Q: What surface does this nanobody cover on its target, a transposase IS200-like domain-containing protein from Cytophaga hutchinsonii?

Target: MIFLPGEFYHVYNRGNNKQLIFLENDNYIYFLQKMKKEIAAIADIAAYCLMPNHYHIILYVREDTDENKSKILSRKLGTLQSSYAQGMNKRYGTVDLYFNKK

Starting nanobody: DVQLVESGGGLVQAGGSLRLSCAASGFTVREYAMYWGRQAPGKGREWVSGIFPYDGSTAYASSVKGRFTISRDNAKNTLYLQMNNLKPEDTALYYCVKDSGLPSGDSYYGVGVEYWGQGTQVTVSS

In silico complex, binder last:
């Protein structure tokens, strides 16, 4: 996905089959920590809304973002979701968390 | 055709309140993410507040949280921004924005955010 510099983007996803993403308060904190770790270095997080089965993130793509940084941002958004899901599945054992694809 | 018409701006003393309106036509506001953005003189665009499709969950920039309230009236197809405890730094041209994304809601990555309308000026004097 190509992110244009100086533009705002709405990043949205939900749990597969309306699955809950967040089961308890510590899960929200864990997601926010992942989001800061993966995203804040390369884009500005203007706002977020975390709901039990879906999330919204508003990103500002910085003015100096080139195609390479745009590709890194795209990969980091994927890493946010995959690392969160892996951590949740490991912590809860039988929880099979997947985010919707595409 | 999509049209967004902002109104309700004006000159107000610090600590005062204003309510901005955005009359929308050509689409149903409930089905899309809708935002308020602003741009102060000599500064870049700032995302202020948003209301998301259907369930109406909301988000706010930290600079306005607790002071501003976004809402919509689905029967009038109109978006609102209630601005309380206004400060001189809130002085800006305020834009109503429709998200250009797909209504399906099955995106892994987000869709582009667009700015629409001419904007309405808010000026807060000290």
């Amino acid at each position: 996905m190509i992110f244009l510099p100086g533009e705002f983007y709405h990043v949205y996803n939900r749990g597969n089959n309306k699955q809950l993403i967040f089961l308890e308060n510590d899960n929200y904190i864990y997601f926010l920590q992942k989001m800061k770790k993966e995203i804040a270095a390369i884009a500005d997080i203007a706002a977020y809304c975390l709901m039990p089965n879906h999330y919204h993130i508003i990103l500002y793509v910085r003015e100096d973002t080139d195609e390479n940084k745009s590709k890194i941002l795209s990969r980091k958004l994927g890493t946010l979701q995959s690392s969160y899901a892996q951590g949740m599945n490991k912590r809860y054992g039988t929880v099979d968390l997947y985010f919707n694809k595409k | 055709d999509v049209q967004l018409v902002e109104s309700g701006g004006g000159l107000v003393q610090a600590g005062g309140s204003l309510r901005l309106s955005c009359a929308a036509s050509g689409f149903t506001v409930r089905e899309y993410a809708m935002y308020w953005g602003r741009q102060a003189p000599g500064k870049g665009r700032e995302w202020v507040s948003g209301i998301f499709p259907y369930d109406g969950s909301t988000a706010y920039a930290s600079s306005v949280k607790g002071r501003f309230t976004i809402s919509r009236d689905n029967a009038k197809n109109t978006l609102y921004l209630q601005m309380n405890n206004l400060k001189p730094e809130d002085t800006a041209l305020y834009y109503c924005v429709k998200d250009s994304g797909l209504p399906s809601g099955d995106s892994y990555y987000g869709v582009g955010v667009e700015y629409w309308g001419q904007g309405t000026q808010v000026t807060v004097s000290s």

A: Mostly a set of strands, including target F8, H10, H56 and I58, plus nearby helix and loop residues. Numbering is sequential along each chain, without an antibody scheme. All structures and outcomes here are computed, and none is experimentally confirmed. Each variant is compared with its parent, the best design so far.

Q: What do D99L and G105Q do in the binder's CDR3?

A: They are predicted to destabilize the complex greatly. The original residues only graze target H10 and Y12, respectively, yet the variant has no reliable pose. Those faint contacts don't explain the loss.

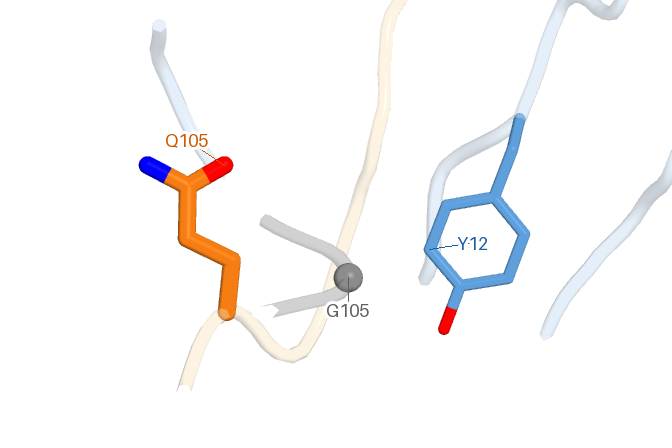
G105Q on the parent's pose near target Y12, with the old side chain gray, the new one orange and target residues blue. Dashes in these pictures mark polar contacts in a single prediction; the text goes by what most predictions agree on, which may be fewer bonds.

Q: And F52N with V111Y?

A: This is a far poorer predicted binder, with no dependable pose. In CDR2, binder F52 rests against target H10, H56 and I58, while V111 in CDR3 hardly reaches target Y9. Losing the aromatic ring or adding bulk could each be responsible.

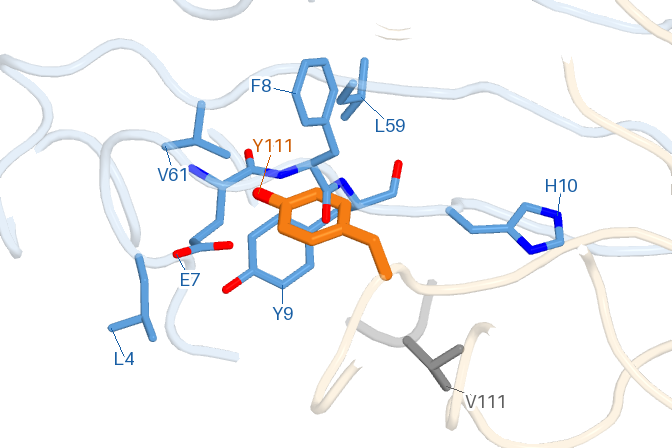
V111Y on the parent's pose, near target F8, Y9 and H10.

Q: What about S107G in CDR3?

A: Predicted affinity is essentially unchanged, and the parent stays. Serine and glycine both just brush target Y12, N13 and K102, so the hydroxyl seems to contribute little here.

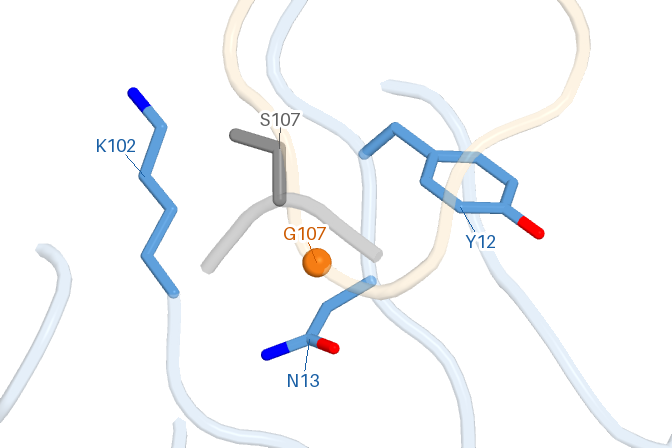
S107G beside target Y12, N13 and K102.

Q: How do G105S and G110V fare in the same loop?

A: The modelled interface improves, and both carry forward. Binder G110 has a backbone hydrogen bond to target H10, whereas valine nestles among target M1, F3, Y9 and V11. S105 makes no lasting contact, though neighboring binder D106 gains a backbone bond to target N100. Filling a hydrophobic patch plausibly helps, but neither substitution is tested alone.

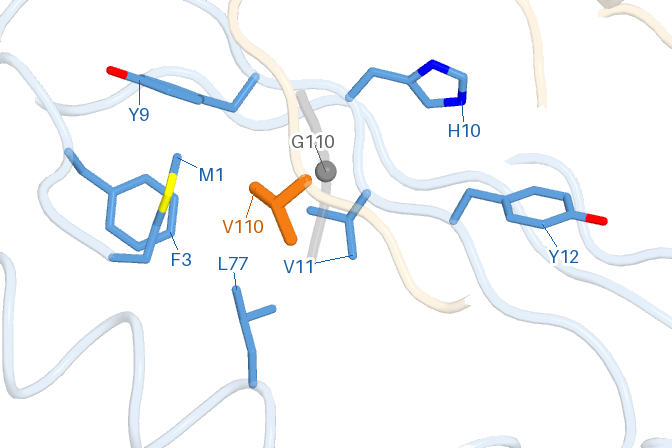
G110V among target M1, F3, Y9 and V11.

Q: What happens with V111G?

A: It is expected to enhance affinity, making this the parent. Both residues bond to target H10 backbone to backbone. Binder Y108 gains contact with target K101, while binder V113 loses its hold on target F8. The contacts don't settle the cause, but glycine may let the loop fit more comfortably.

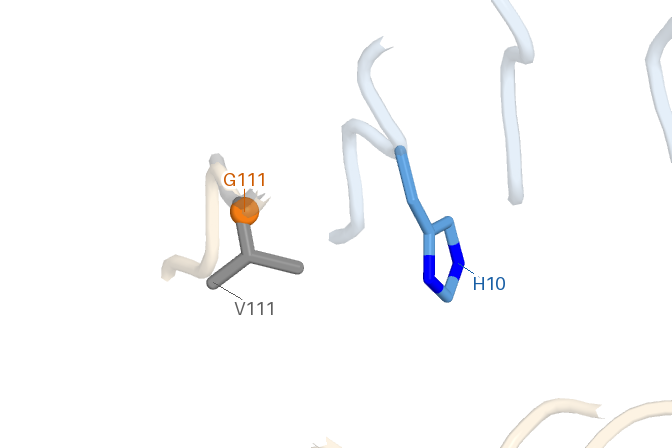
V111G beside target H10.

Q: What of F52D with L102E?

A: The modelled interface deteriorates sharply, leaving no trustworthy pose. Binder F52 covers target H10, H56 and I58, and L102 in CDR3 lies against target H10 and Y12. Burying carboxylates in place of these nonpolar groups is probably costly.

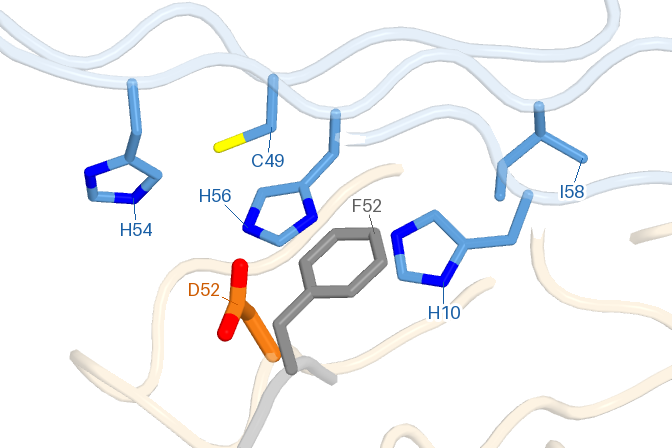
F52D on the parent's pose, near target H10, H56 and I58.

Q: And V113L in CDR3?

A: It is predicted to stabilize the complex and is kept. Valine scarcely meets target F8; leucine restores the backbone hydrogen bond there and contacts target F8, Y9 and H10. Its longer hydrophobic reach likely outweighs binder Y108 losing target K101.

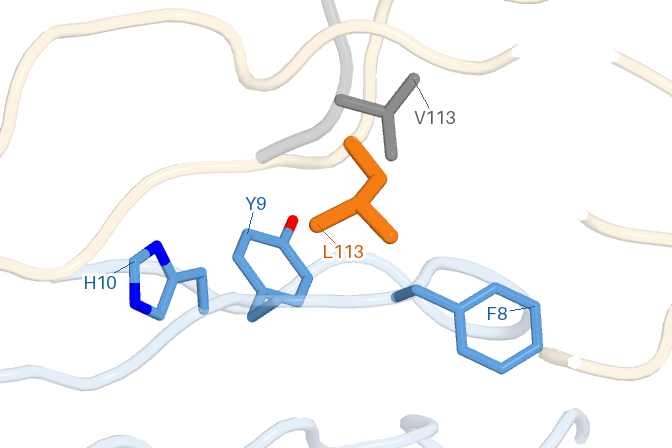
V113L alongside target F8, Y9 and H10.

Q: What does S107G do in this parent?

A: Here it is expected to reduce affinity. Serine's contacts are faint, while glycine's backbone bonds to target N13 and Q81. Binder Y108 shifts from target N13 and K102 toward S74 and L77, and binder Y109 loses target H10. That exchange doesn't clearly explain the decline, but a substitution's effect evidently depends on its surroundings.

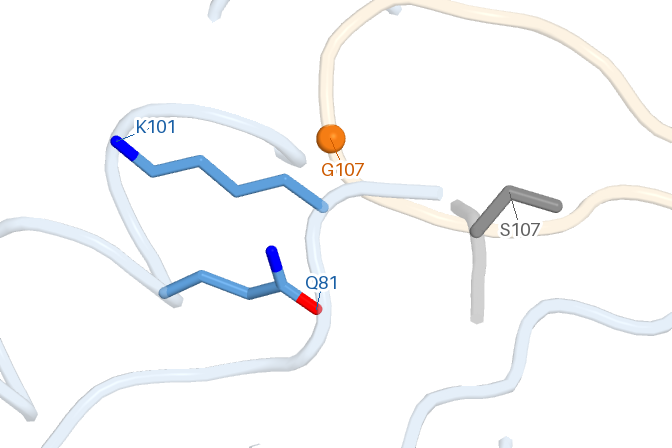
S107G near target Q81 and K101, with the old binder laid onto the new pose.

Q: How about G111Q?

A: The variant is a poorer predicted binder. Its backbone bond to target H10 persists and glutamine adds no contact, suggesting that this position benefits from glycine's small size or flexibility.

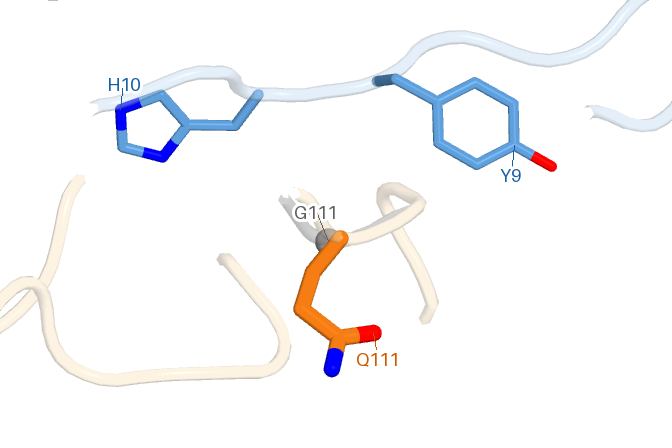
G111Q near target Y9 and H10.

Q: What comes of S57L in CDR2 with Y108K in CDR3?

A: Together they are predicted to destabilize the complex. Leucine reaches target C49 and M51, where serine only skims C49. Lysine gives up tyrosine's contacts with target V11 and Q81 and bonds to the backbone of target K101 and K102. Losing the ring, or putting positive charge near those lysines, may outweigh the gains.

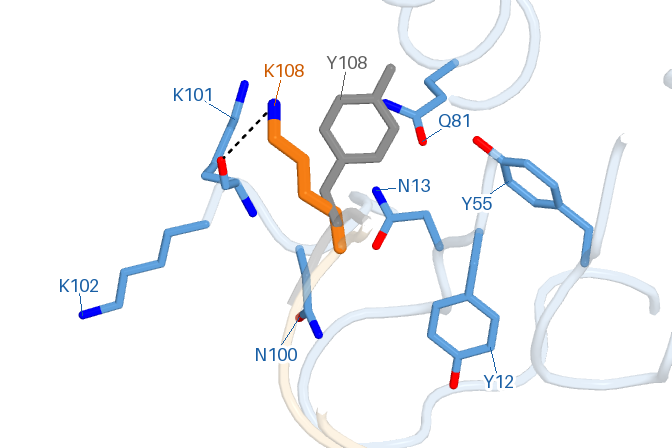
Y108K near target N13, Q81, K101 and K102.

Q: And Y109H in CDR3?

A: The modelled interface deteriorates. Both rings lie against target H10 and Y12 and keep a backbone bond to Y12, so the contacts offer no explanation.

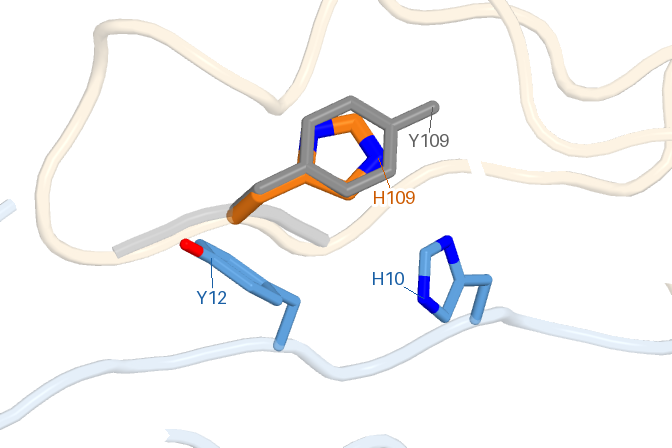
Y109H beside target H10 and Y12.

Q: What about G111V with L113E?

A: Affinity is expected to fall. Valine keeps the backbone bond to target H10, but undoes a favorable substitution. Glutamate retains contact with target F8, loses leucine's backbone bond and its contacts with target Y9 and H10, and sits near the negative target E7. Binder Y35 also loses its bond to target H10. Repulsion probably compounds the loss of glycine.

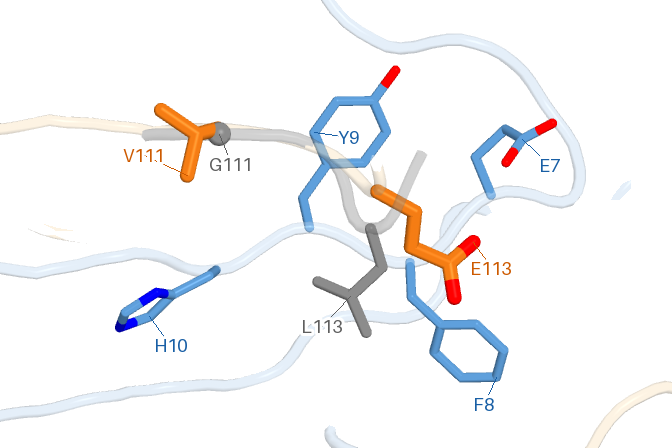
L113E and G111V along target E7, F8, Y9 and H10.

Q: How does D55L fare in CDR2?

A: Predicted affinity stays about level, so it isn't adopted. Aspartate only grazes target H54 and leucine has no steady partner. Although binder F52 gains target C49, position 55 itself appears peripheral.

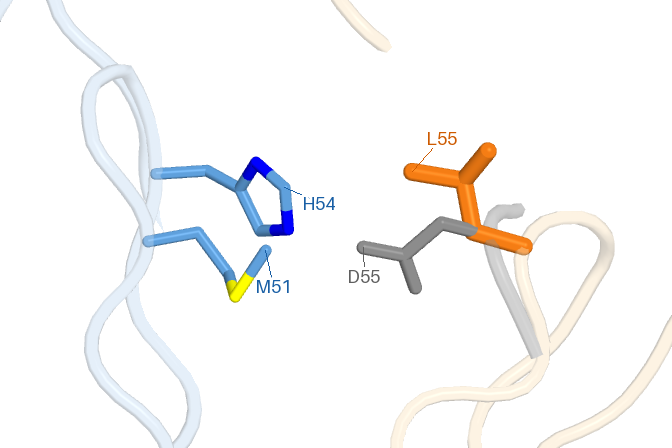
D55L near target M51 and H54.

Q: And F52S with D99L?

A: They make a much poorer predicted binder, with no credible pose. Serine lacks the ring that covers target H10, H56 and I58, and leucine cannot form the side-chain hydrogen bond that aspartate offers target H10, which D99 bonds to in this parent. Either loss might matter.

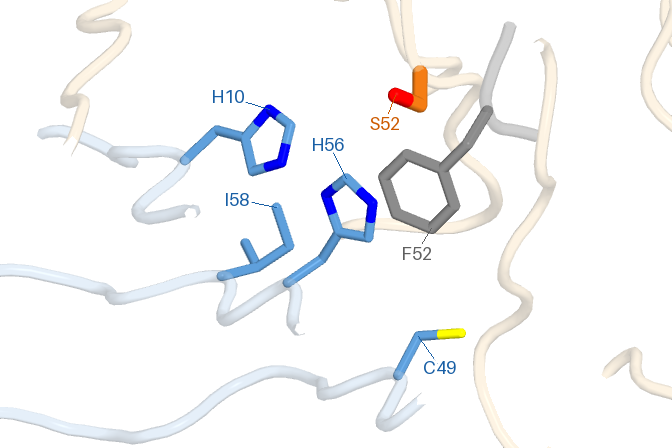
F52S on the parent's pose, near target H10, H56 and I58.

Q: What do S57D and G111L do?

A: They are expected to reduce affinity greatly. Aspartate goes beyond serine's light touch, contacting target C49 and M51 and bonding to H54. Leucine preserves the backbone bond to target H10, while binder Y108 loses target V11. Bulk at 111 or a partly buried charge at 57 could be the cost.

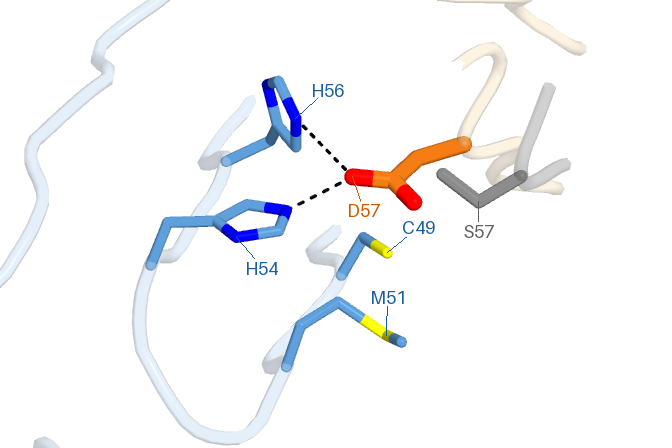
S57D among target C49, M51, H54 and H56.

Q: How about D106E and Y108H in CDR3?

A: The complex is predicted to be less stable. Glutamate loses aspartate's backbone bond to target N100. Histidine keeps target N13 and K102 but lacks tyrosine's contacts with V11 and Q81, perhaps because it is shorter. Their shares cannot be separated.

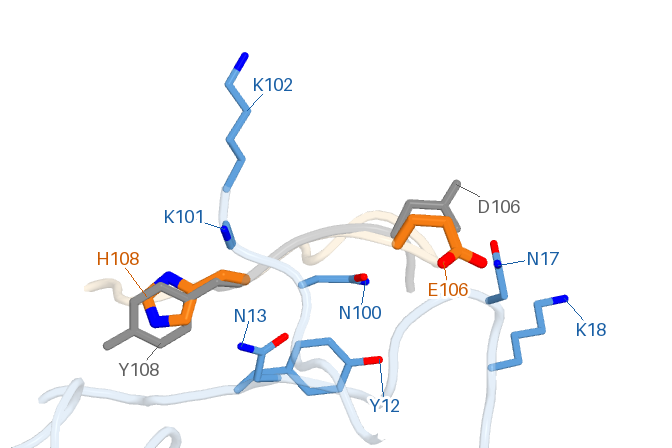
Y108H and D106E near target N13, N100 and K102.

Q: And F52W with G111K?

A: The modelled interface deteriorates severely. Tryptophan retains target H56 and I58 but trades H10 for C49. Lysine keeps only the backbone bond to target H10. The larger ring may fit badly, or position 111 may again resist a side chain.

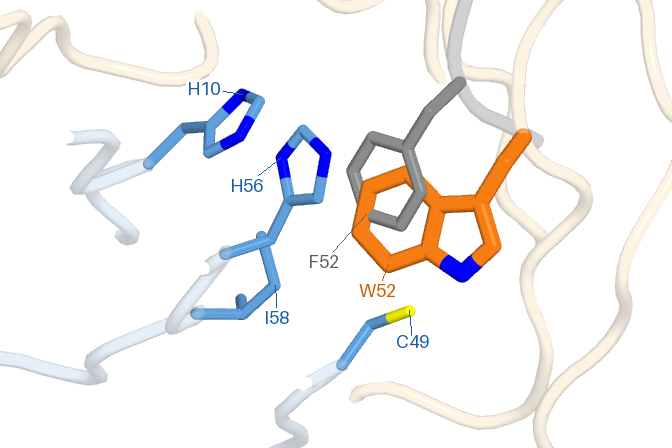
F52W among target H10, C49, H56 and I58.

Q: What happens with P103L and Y109N in CDR3?

A: The pair gives a better predicted binder and is kept. Proline lies against target Y12, whereas leucine meets target M1, as binder S104 now does. Asparagine gives up tyrosine's contact with target H10 but keeps Y12 and its backbone bond. Binder S105 gains target K102 and S107 bonds to target N13, while Y108 leaves both. The loop seems to resettle favorably, though neither substitution can take sole credit.

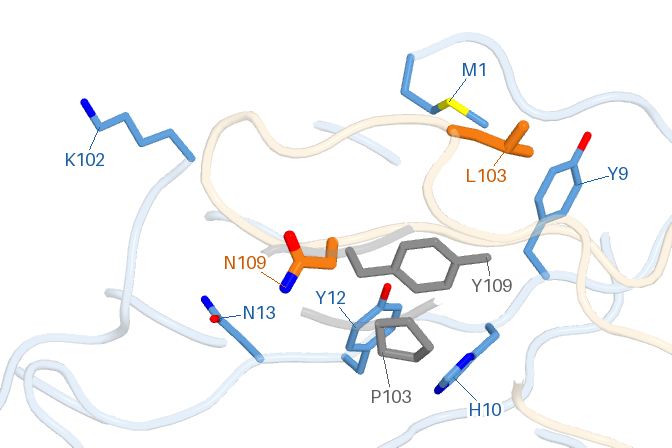
Y109N and P103L near target M1, H10 and Y12.

Q: Which design is best overall?

A: That one, a far better predicted binder than the start, with a confidently modelled interface. It carries P103L, G105S, Y109N, G110V, V111G and V113L, all in CDR3.

Its sequence: DVQLVESGGGLVQAGGSLRLSCAASGFTVREYAMYWGRQAPGKGREWVSGIFPYDGSTAYASSVKGRFTISRDNAKNTLYLQMNNLKPEDTALYYCVKDSGLLSSDSYNVGGLEYWGQGTQVTVSS

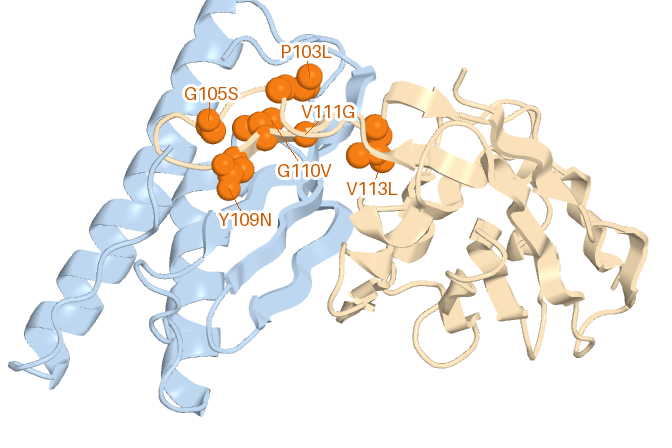
The whole final complex, with the target pale blue, the binder pale orange and side chains that differ from the start as orange spheres.

Q: What does this target want from a binder?

A: The predictions favor a CDR3 running along the target's strand, with binder N109, G111 and L113 making backbone bonds to target Y12, H10 and F8. They favor glycine at 111, leucine at 113, and hydrophobic V110 and L103 toward target M1, although those two arrive with other substitutions. Binder Y108 offers a ring to target V11 and L77 and hydrogen bonds to target S74.

Outside CDR3, binder F52 and framework W47 supply aromatic cover around target I58, Y35 in CDR1 bonds to target H10, and framework R45 forms a salt bridge with target E7. Of these, only F52 is varied.

The predictions argue against larger residues at binder position 111, histidine at 109 and, depending on the parent, glycine at 107. On evidence from paired substitutions only, they also disfavor an acid near target E7 and replacing binder F52, D99, L102 or Y108.